The target, an ERCC4 domain-containing protein from the TACK group: MREPLVVEVLADDREESGGVIEELRRLGATVYIRRLELGDYVVSEDVVVERKTANDFIASIIDRRLFEQARSLLRAFERVIMVVEGDLWSALRWRGVTYKHVLGALSSLALMGVSVVPTSGPRETAYLVYNLARKLQVDEGKRVRVSPTKLRMAKGGKTVREAQLNVIASIPGISYELAERILEHFGTPRRFFAAHPHELRKVRGLGEKRVRKIIEVLDTNCRTGGGARADLSDYLGEGSKTNSQ

The starting binder, a nanobody: QVQLQESGGGLVQAGGSLRLSCAASGRNSSLFAMGWFRKAPGKEREFVAAIILRYDVTYYADSVKGRFAFSRDNAKNTVYLQMNSLKPEDTAVYYCVASKTWVHLSGARGEFDYWGQGTQVTVSS

Predicted structure:
């Protein structure tokens, strides 16, 4: 005898008093409550929801916890949804934080791959969590979704030019804009990879530091170079990137 | 790729206990869930129990609730099913199952990607 599929959610035990779990159950979800190390609601094997009130979001910007938390979530889950619950813009008036700080944080989260979703309160947050779980568990069946990593790879290959740009931009510290200038200067990725450092320096945006890093990536022997990771923090502004993405 | 190895089956008298174990091996990949199905002669495969490994969320078929319990050894990538108060109706081949993706515990409907070869449990009256 076959029963209908039921939406299931794993919820952190610190969420028990927030109204979301009660509303999830009212919507028909089965909610399993456990102490979660990361995140507030798990809706699939690789998708997590983090819930922040507008005030908590702003507080986490002020105390600089937001991005460390986001990085931890992204290391543990392929897809991170951060709910900002409540009126974020009204909350600014109370905290000494400007719209520039908030938009800076939101843009950084977007570039990290965190999806930020506004809700007005626990009822709407519960519907979002329920709807995410239903789409991932029932409507689409088993995991058929392209991960953010796979999406980035797939976006790069439609034309030869796009493939060439993706090859060049795969080097840490090279943006798509810089990769376009490099490709225009050298004509092909092969010529770029073969270029002497002084030829690399002729491209606008390739200074001595970037050229040295490019040469390190291209020339370090994989058998003797050790396990040291490339230090990606050198290529991003402060507060905008994790070191291991 | 993932290989599941069951052990702990055998013959036991009604009212007795057994502990089944299932060790997962093979190429490294995070298993999301593990569980047990059983097959008795003349019957269809029956869901017994499942666990979401990361969170220790368990579900048991009504026929075994209160008598069977999961435990595990994270260092060995092994789950155990403690089977107490065994009945002749529990006689079956028990199959360990595992999945890398979400499985529905409340409905016992998830497709499990990996199946062991099974271990015989026989409960005599």
């Amino acid at each position: 005898m076959r029963e209908p599929l039921v939406v299931e959610v794993l919820a952190d035990d610190r969420e028990e008093s927030g109204g979301v779990i009660e509303e999830l159950r009212r919507l028909g979800a089965t909610v399993y409550i456990r102490r979660l190390e990361l995140g507030d609601y798990v809706v699939s094997e690789d998708v997590v929801v983090e819930r922040k009130t507008a005030n908590d979001f702003i507080a986490s910007i002020i105390d600089r916890r937001l991005f460390e938390q986001a990085r931890s979530l992204l290391r543990a889950f392929e897809r991170v949804i951060m709910v900002v619950e409540g009126d974020l813009w009204s909350a600014l008036r109370w905290r000494g934080v400007t719209y520039k700080h908030v938009l800076g944080a939101l843009s950084s989260l977007a570039l990290m791959g965190v999806s930020v979703v506004p809700t007005s309160g626990p009822r709407e947050t519960a519907y979002l969590v329920y709807n995410l779980a239903r789409k991932l568990q029932v409507d689409e069946g088993k995991r058929v979704r392209v991960s953010p990593t796979k999406l980035r790879m797939a976006k790069g290959g439609k034309t030869v030019r796009e493939a060439q740009l993706n090859v060049i931009a795969s080097i840490p510290g090279i943006s798509y804009e810089l990769a376009e200038r490099i490709l225009e200067h050298f004509g092909t990725p092969r010529r770029f990879f073969a270029a002497h450092p002084h030829e690399l320096r002729k491209v606008r945006g390739l200074g001595e530091k970037r050229v040295r890093k490019i040469i390190e990536v291209l020339d370090t022997n994989c058998r003797t170079g050790g396990g040291a990771r490339a230090d990606l923090s050198d290529y991003l502004g402060e507060g905008s990137k994790t070191n291991s993405q | 790729q993932v290989q599941l190895q069951e052990s702990g089956g055998g013959l036991v008298q009604a009212g007795g206990s057994l502990r089944l174990s299932c060790a997962a091996s093979g190429r490294n990949s995070s298993l999301f869930a593990m569980g047990w199905f059983r097959k008795a002669p003349g019957k269809e495969r029956e869901f017994v129990a499942a666990i979401i490994l990361r969170y220790d969320v368990t579900y048991y078929a009504d026929s075994v609730k209160g008598r069977f319990a999961f435990s595990r050894d994270n260092a060995k990538n092994t789950v155990y099913l403690q089977m107490n108060s065994l009945k002749p109706e529990d006689t079956a081949v028990y199959y360990c199952v595992a999945s890398k993706t979400w499985v529905h515990l409340s409905g016992a409907r998830g497709e499990f990607d990996y199946w062991g070869q099974g271990t015989q449990v026989t409960v005599s009256s």

The site centres on target strands carrying Glu8, Leu10, Tyr32, Arg34 and Val42 to Ser44, bordered by loop residues such as Leu36 and Glu45 and by helical Gln137. The nanobody meets it mainly through its CDR2 and CDR3 loops. Numbering is sequential along each chain and follows no antibody scheme.

All structures and binding outcomes here are computed, with none measured. Each variant is made from the template, meaning the best design so far, and compared with it.

## Variant 1: position 32

What does Phe32Tyr do in the binder's CDR1?

It brings a predicted loss. Both rings rest against target Glu45, and the added hydroxyl finds no new partner. Elsewhere, binder Arg109 is no longer close to the like charge of target Arg2, which should if anything help, so the contacts leave this loss unexplained.

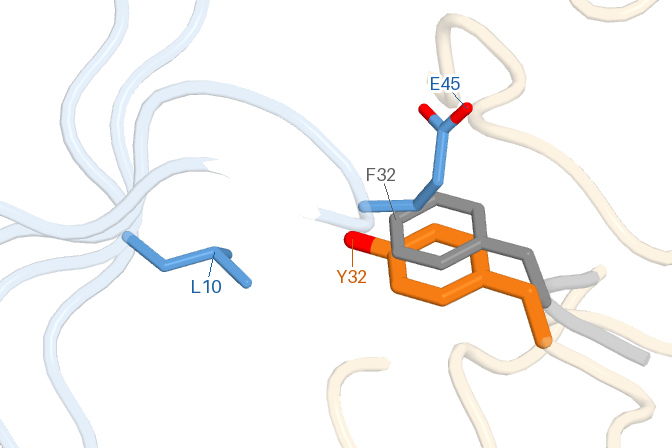
Phe32Tyr beside target Leu10 and Glu45, with the old side chain gray, the new one orange and target residues blue. These views use one predicted model apiece and draw its polar contacts as dashes; the discussion ignores those that don't recur across predictions.

## Variant 2: positions 101, 109 and 111

How does the binder fare with Thr101Val/Arg109Thr/Glu111Asn in CDR3?

The predicted loss is large, and the binder cannot be placed reliably. In the template, Thr101 touches target Glu45, Arg109 lies along target Arg2, Glu3 and Leu5, and the Glu111 backbone hydrogen-bonds to target Lys142. A short threonine probably cannot reproduce arginine's hydrogen bond to the Glu3 backbone, but any of the changes could be responsible.

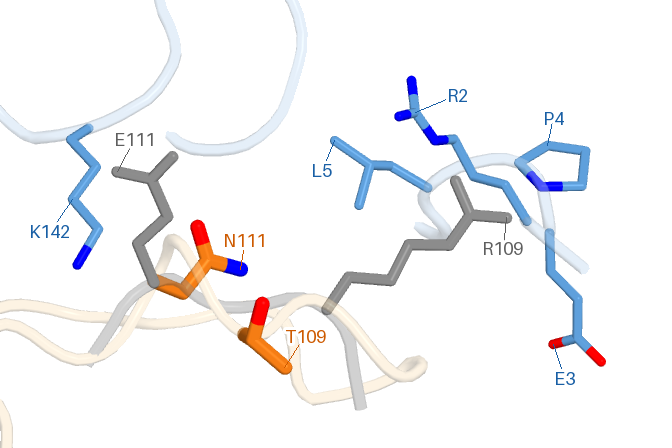
Arg109Thr/Glu111Asn laid onto the template's pose, with target Arg2, Glu3, Pro4, Leu5 and Lys142.

## Variant 3: position 111

Does Glu111Asp, a shorter acid in CDR3, make a difference?

Predicted binding is essentially unchanged, and the template stays. The backbone hydrogen bond to target Lys142 disappears, and aspartate makes no lasting contact in its place, suggesting that this bond contributes little.

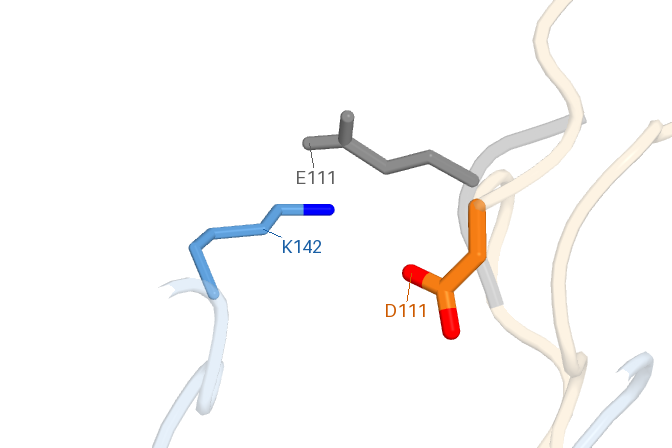
Glu111Asp with target Lys142.

## Variant 4: position 32

What happens when Phe32Ile swaps the CDR1 ring for a branched side chain?

A large predicted loss follows, with no dependable binding arrangement. Isoleucine is still hydrophobic, but lacks the flat face that phenylalanine presents to target Glu45. Since tyrosine also falls short, the position appears to prefer an unsubstituted ring.

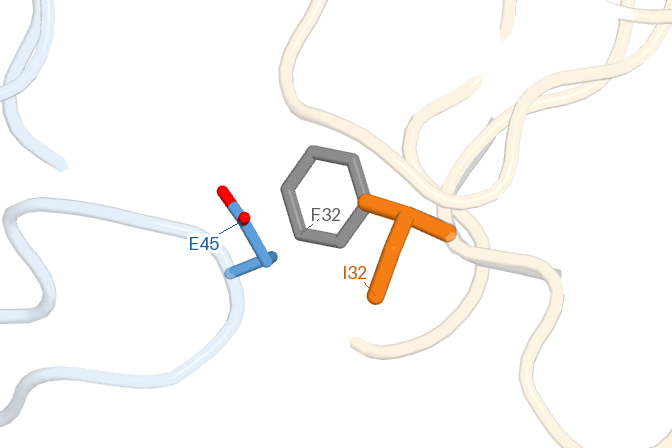
Phe32Ile overlaid on the template's pose, near target Glu45.

## Variant 5: position 55

In CDR2, what is the effect of Tyr55Ile?

It causes a large predicted loss. Binder Tyr55 covers a hydrophobic patch formed by target Leu10, Leu36 and Val42, while its backbone hydrogen-bonds to target Arg34. The variant's placement is uncertain, but isoleucine may be too short to span that patch.

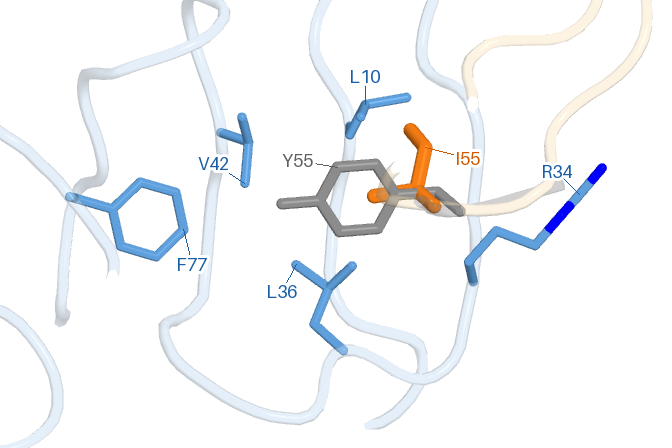
Tyr55Ile on the template's pose, among target Leu10, Arg34, Leu36, Val42 and Phe77.

## Variant 6: position 55

And what of Tyr55Arg, which puts a long, charged side chain there?

This too is a large predicted loss, leaving no trustworthy pose. Arginine has reach, but would bring positive charge onto the target's hydrophobic patch near Arg34. Both replacements point to a need for tyrosine's broad, uncharged ring.

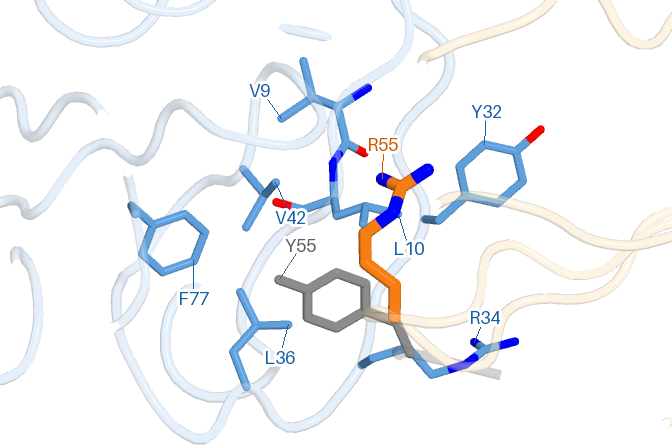
Tyr55Arg on the template's pose, with target residues including Leu10, Arg34, Leu36 and Val42.

## Variant 7: position 52

How does CDR2 respond to Ile52Ser?

The result is a large predicted loss, and the complex is no longer well defined. Binder Ile52 sits against target Leu10. Small, polar serine would remove most of that nonpolar bulk, probably leaving a gap at the interface.

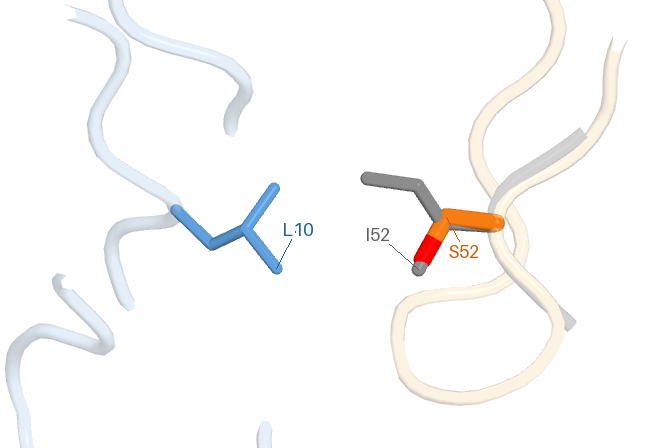
Ile52Ser superimposed on the template's pose, beside target Leu10.

## Variant 8: positions 102, 103 and 111

What comes of Trp102Phe/Val103Ile/Glu111Tyr in CDR3?

Together they give a large predicted loss, with no reliable fit. Binder Trp102 nestles among target Glu8, Leu10, Val43, Ser44 and Gln137, and its backbone hydrogen-bonds to target Glu45. Binder Val103 only grazes Glu8, and the Glu111 bond already looks dispensable. Shrinking the tryptophan is therefore the likeliest cause, though it is not tested alone.

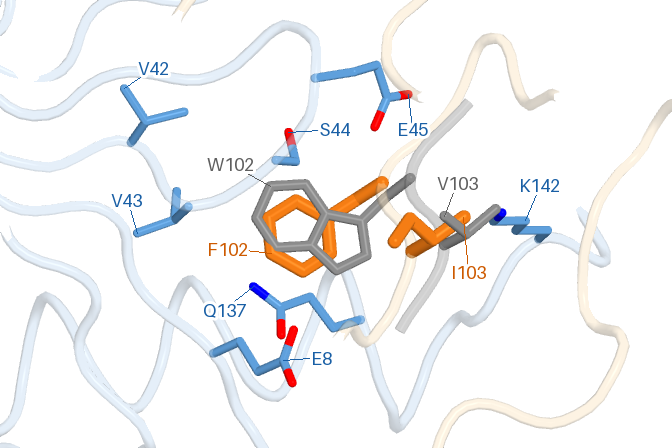
Trp102Phe/Val103Ile with target Glu8, Val42 to Glu45, Gln137 and Lys142.

## Variant 9: position 58

Where does Thr58Tyr, a larger side chain in CDR2, leave the design?

It comes out about level in predicted binding, so the change is not kept. Threonine has no persistent target contact, and tyrosine merely brushes target Arg34. The ring seems to fit without covering much useful surface.

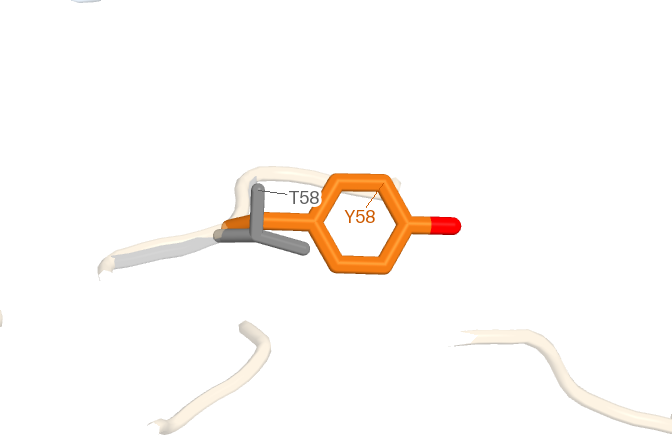
Thr58Tyr, with no target residue near enough to be drawn.

## Variant 10: positions 57, 105 and 107

What follows from Val57Pro/Leu105Phe/Gly107Tyr, spanning CDR2 and CDR3?

The design suffers a large predicted loss, and its position on the target becomes unclear. In the template, Val57 and Leu105 both touch target Tyr32, the Leu105 backbone hydrogen-bonds to target Glu8, and Gly107 has no stable contact. Introducing proline or replacing glycine restricts the backbone and could distort these loops, but the effects cannot be separated here.

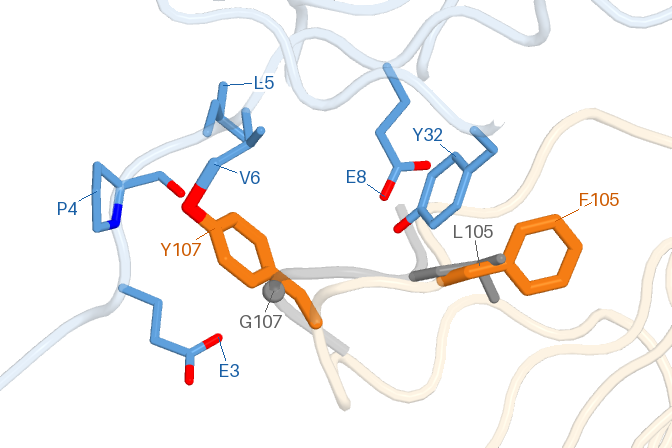
Leu105Phe/Gly107Tyr with target Glu3 to Val6, Glu8 and Tyr32.

## Variant 11: positions 52, 105 and 113

How does Ile52Met/Leu105Phe/Asp113Glu, in the same two loops, compare?

It yields a predicted gain and becomes the template. Binder Met52 lies against target Tyr32, whereas isoleucine met target Leu10. Binder Phe105 keeps the backbone hydrogen bond to target Glu8 but gives up leucine's contact with Tyr32. Neither acid at position 113 engages the target steadily.

Unlike serine, flexible methionine preserves nonpolar bulk, which may suit the Tyr32 ring. Still, no single change can be credited.

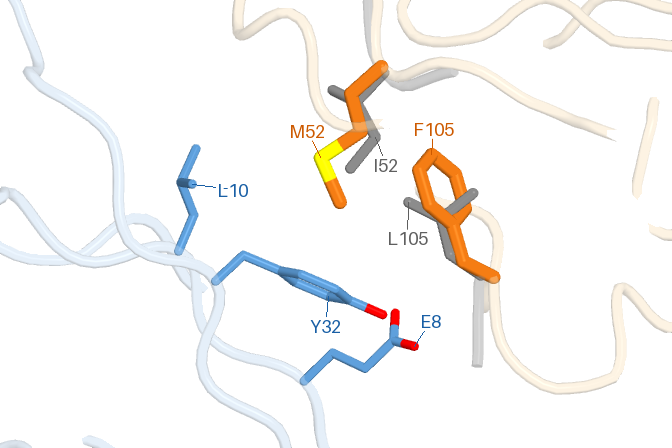
Ile52Met/Leu105Phe with target Glu8, Leu10 and Tyr32.

## Variant 12: position 104

On this template, what does His104Pro do in CDR3?

A predicted gain results, and the change is carried forward. Histidine touches target Leu5, Glu8 and Gln137 and hydrogen-bonds to the target's Val6 backbone, while proline retains only the Glu8 contact.

The pose also shifts. Binder Tyr59 reaches target Tyr32, binder Ser106 hydrogen-bonds to target Thr30, and binder Trp102 trades packing against target Glu45 for Val42. Proline may stiffen the loop in a shape that seats these other residues better.

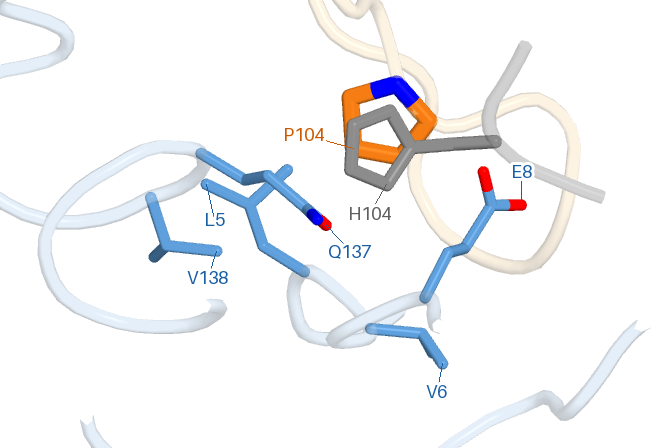
His104Pro with target Leu5, Val6, Glu8, Gln137 and Val138.

## Variant 13: positions 32, 56 and 109

What is the outcome of Phe32Tyr/Asp56Glu/Arg109Glu, one change in each CDR?

It is a large predicted loss, without a credible bound structure. The template's Phe32 meets target Glu45, its Asp56 backbone hydrogen-bonds to target Arg34, and its Arg109 by now has no regular contact. Phe32Tyr is unfavorable alone in the starting design. Lengthening residue 56 or placing an acid near target Glu3 may add to the cost.

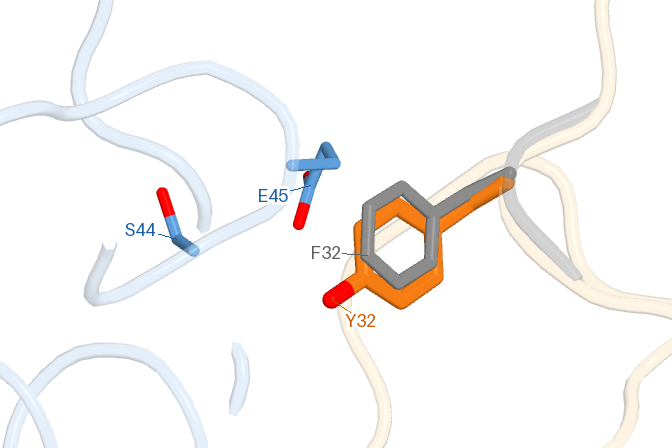
Phe32Tyr laid onto the template's pose, with target Ser44 and Glu45.

## Variant 14: positions 32, 56 and 100

How does Phe32Tyr/Asp56Asn/Lys100Leu turn out?

Again the predicted loss is large and the placement doubtful. Besides altering the ring beside target Glu45, the variant removes the positive charge of binder Lys100, which skims that acid, and the negative charge of binder Asp56, near target Arg34. Poorer charge pairing is plausible, but each change's share is unknown.

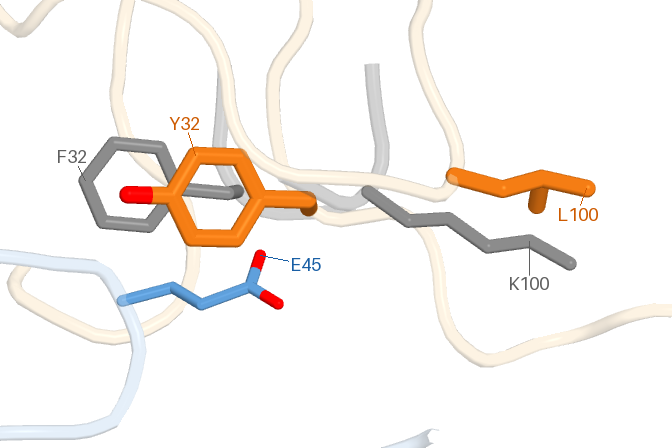
Phe32Tyr/Lys100Leu with target Glu45.

## Variant 15: position 108

What does the added bulk of Ala108Phe do in CDR3?

It produces a predicted loss, so the template stands. Alanine tucks against target Glu3, whereas phenylalanine finds no consistent partner, and binder Tyr59 also loses touch with target Tyr32. The ring may be too large for the space, disturbing the fit farther away.

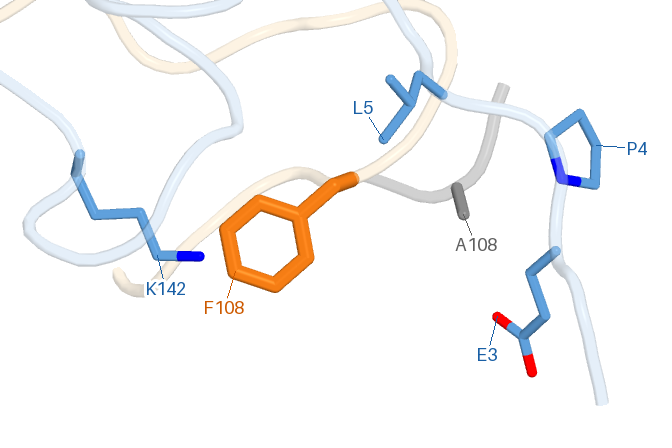
Ala108Phe with target Glu3, Pro4, Leu5 and Lys142.

## The resulting design

The best design overall is variant 12: QVQLQESGGGLVQAGGSLRLSCAASGRNSSLFAMGWFRKAPGKEREFVAAIMLRYDVTYYADSVKGRFAFSRDNAKNTVYLQMNSLKPEDTAVYYCVASKTWVPFSGARGEFEYWGQGTQVTVSS

It carries Ile52Met/His104Pro/Leu105Phe/Asp113Glu and shows a large predicted gain over the start, although confidence in its modelled interface is only moderate.

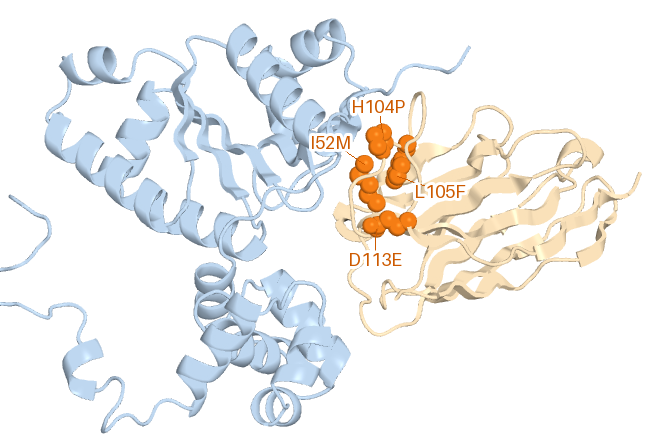
The whole final complex, with the target pale blue, the binder pale orange and the side chains that differ from the start as orange spheres.

## What this target wants

The predictions favor aromatic anchors on the binder: Tyr55 over target Leu10, Leu36 and Val42, and Phe32 against target Glu45. Binder Trp102, reaching target Glu8, Val42 to Ser44 and Gln137, appears to be another, although its role is never isolated.

Around these, they favor nonpolar surface against target Tyr32, supplied by binder Met52, Val57 and Tyr59. In CDR3 they prefer proline at 104 and a small side chain at 108. The modelled hydrogen bonds tie the backbones of binder Phe105 and Ser106 to target Glu8, the Ser106 hydroxyl to target Glu8 and Thr30, and the binder's Asp56 backbone to target Arg34.

The predictions argue against branched or charged replacements for Tyr55, tyrosine or isoleucine at 32, a small polar residue at 52 and a bulky ring at 108. They reward overall fit more than the contacts of any one residue, as Pro104 touches less of the target than histidine does yet gives a predicted gain.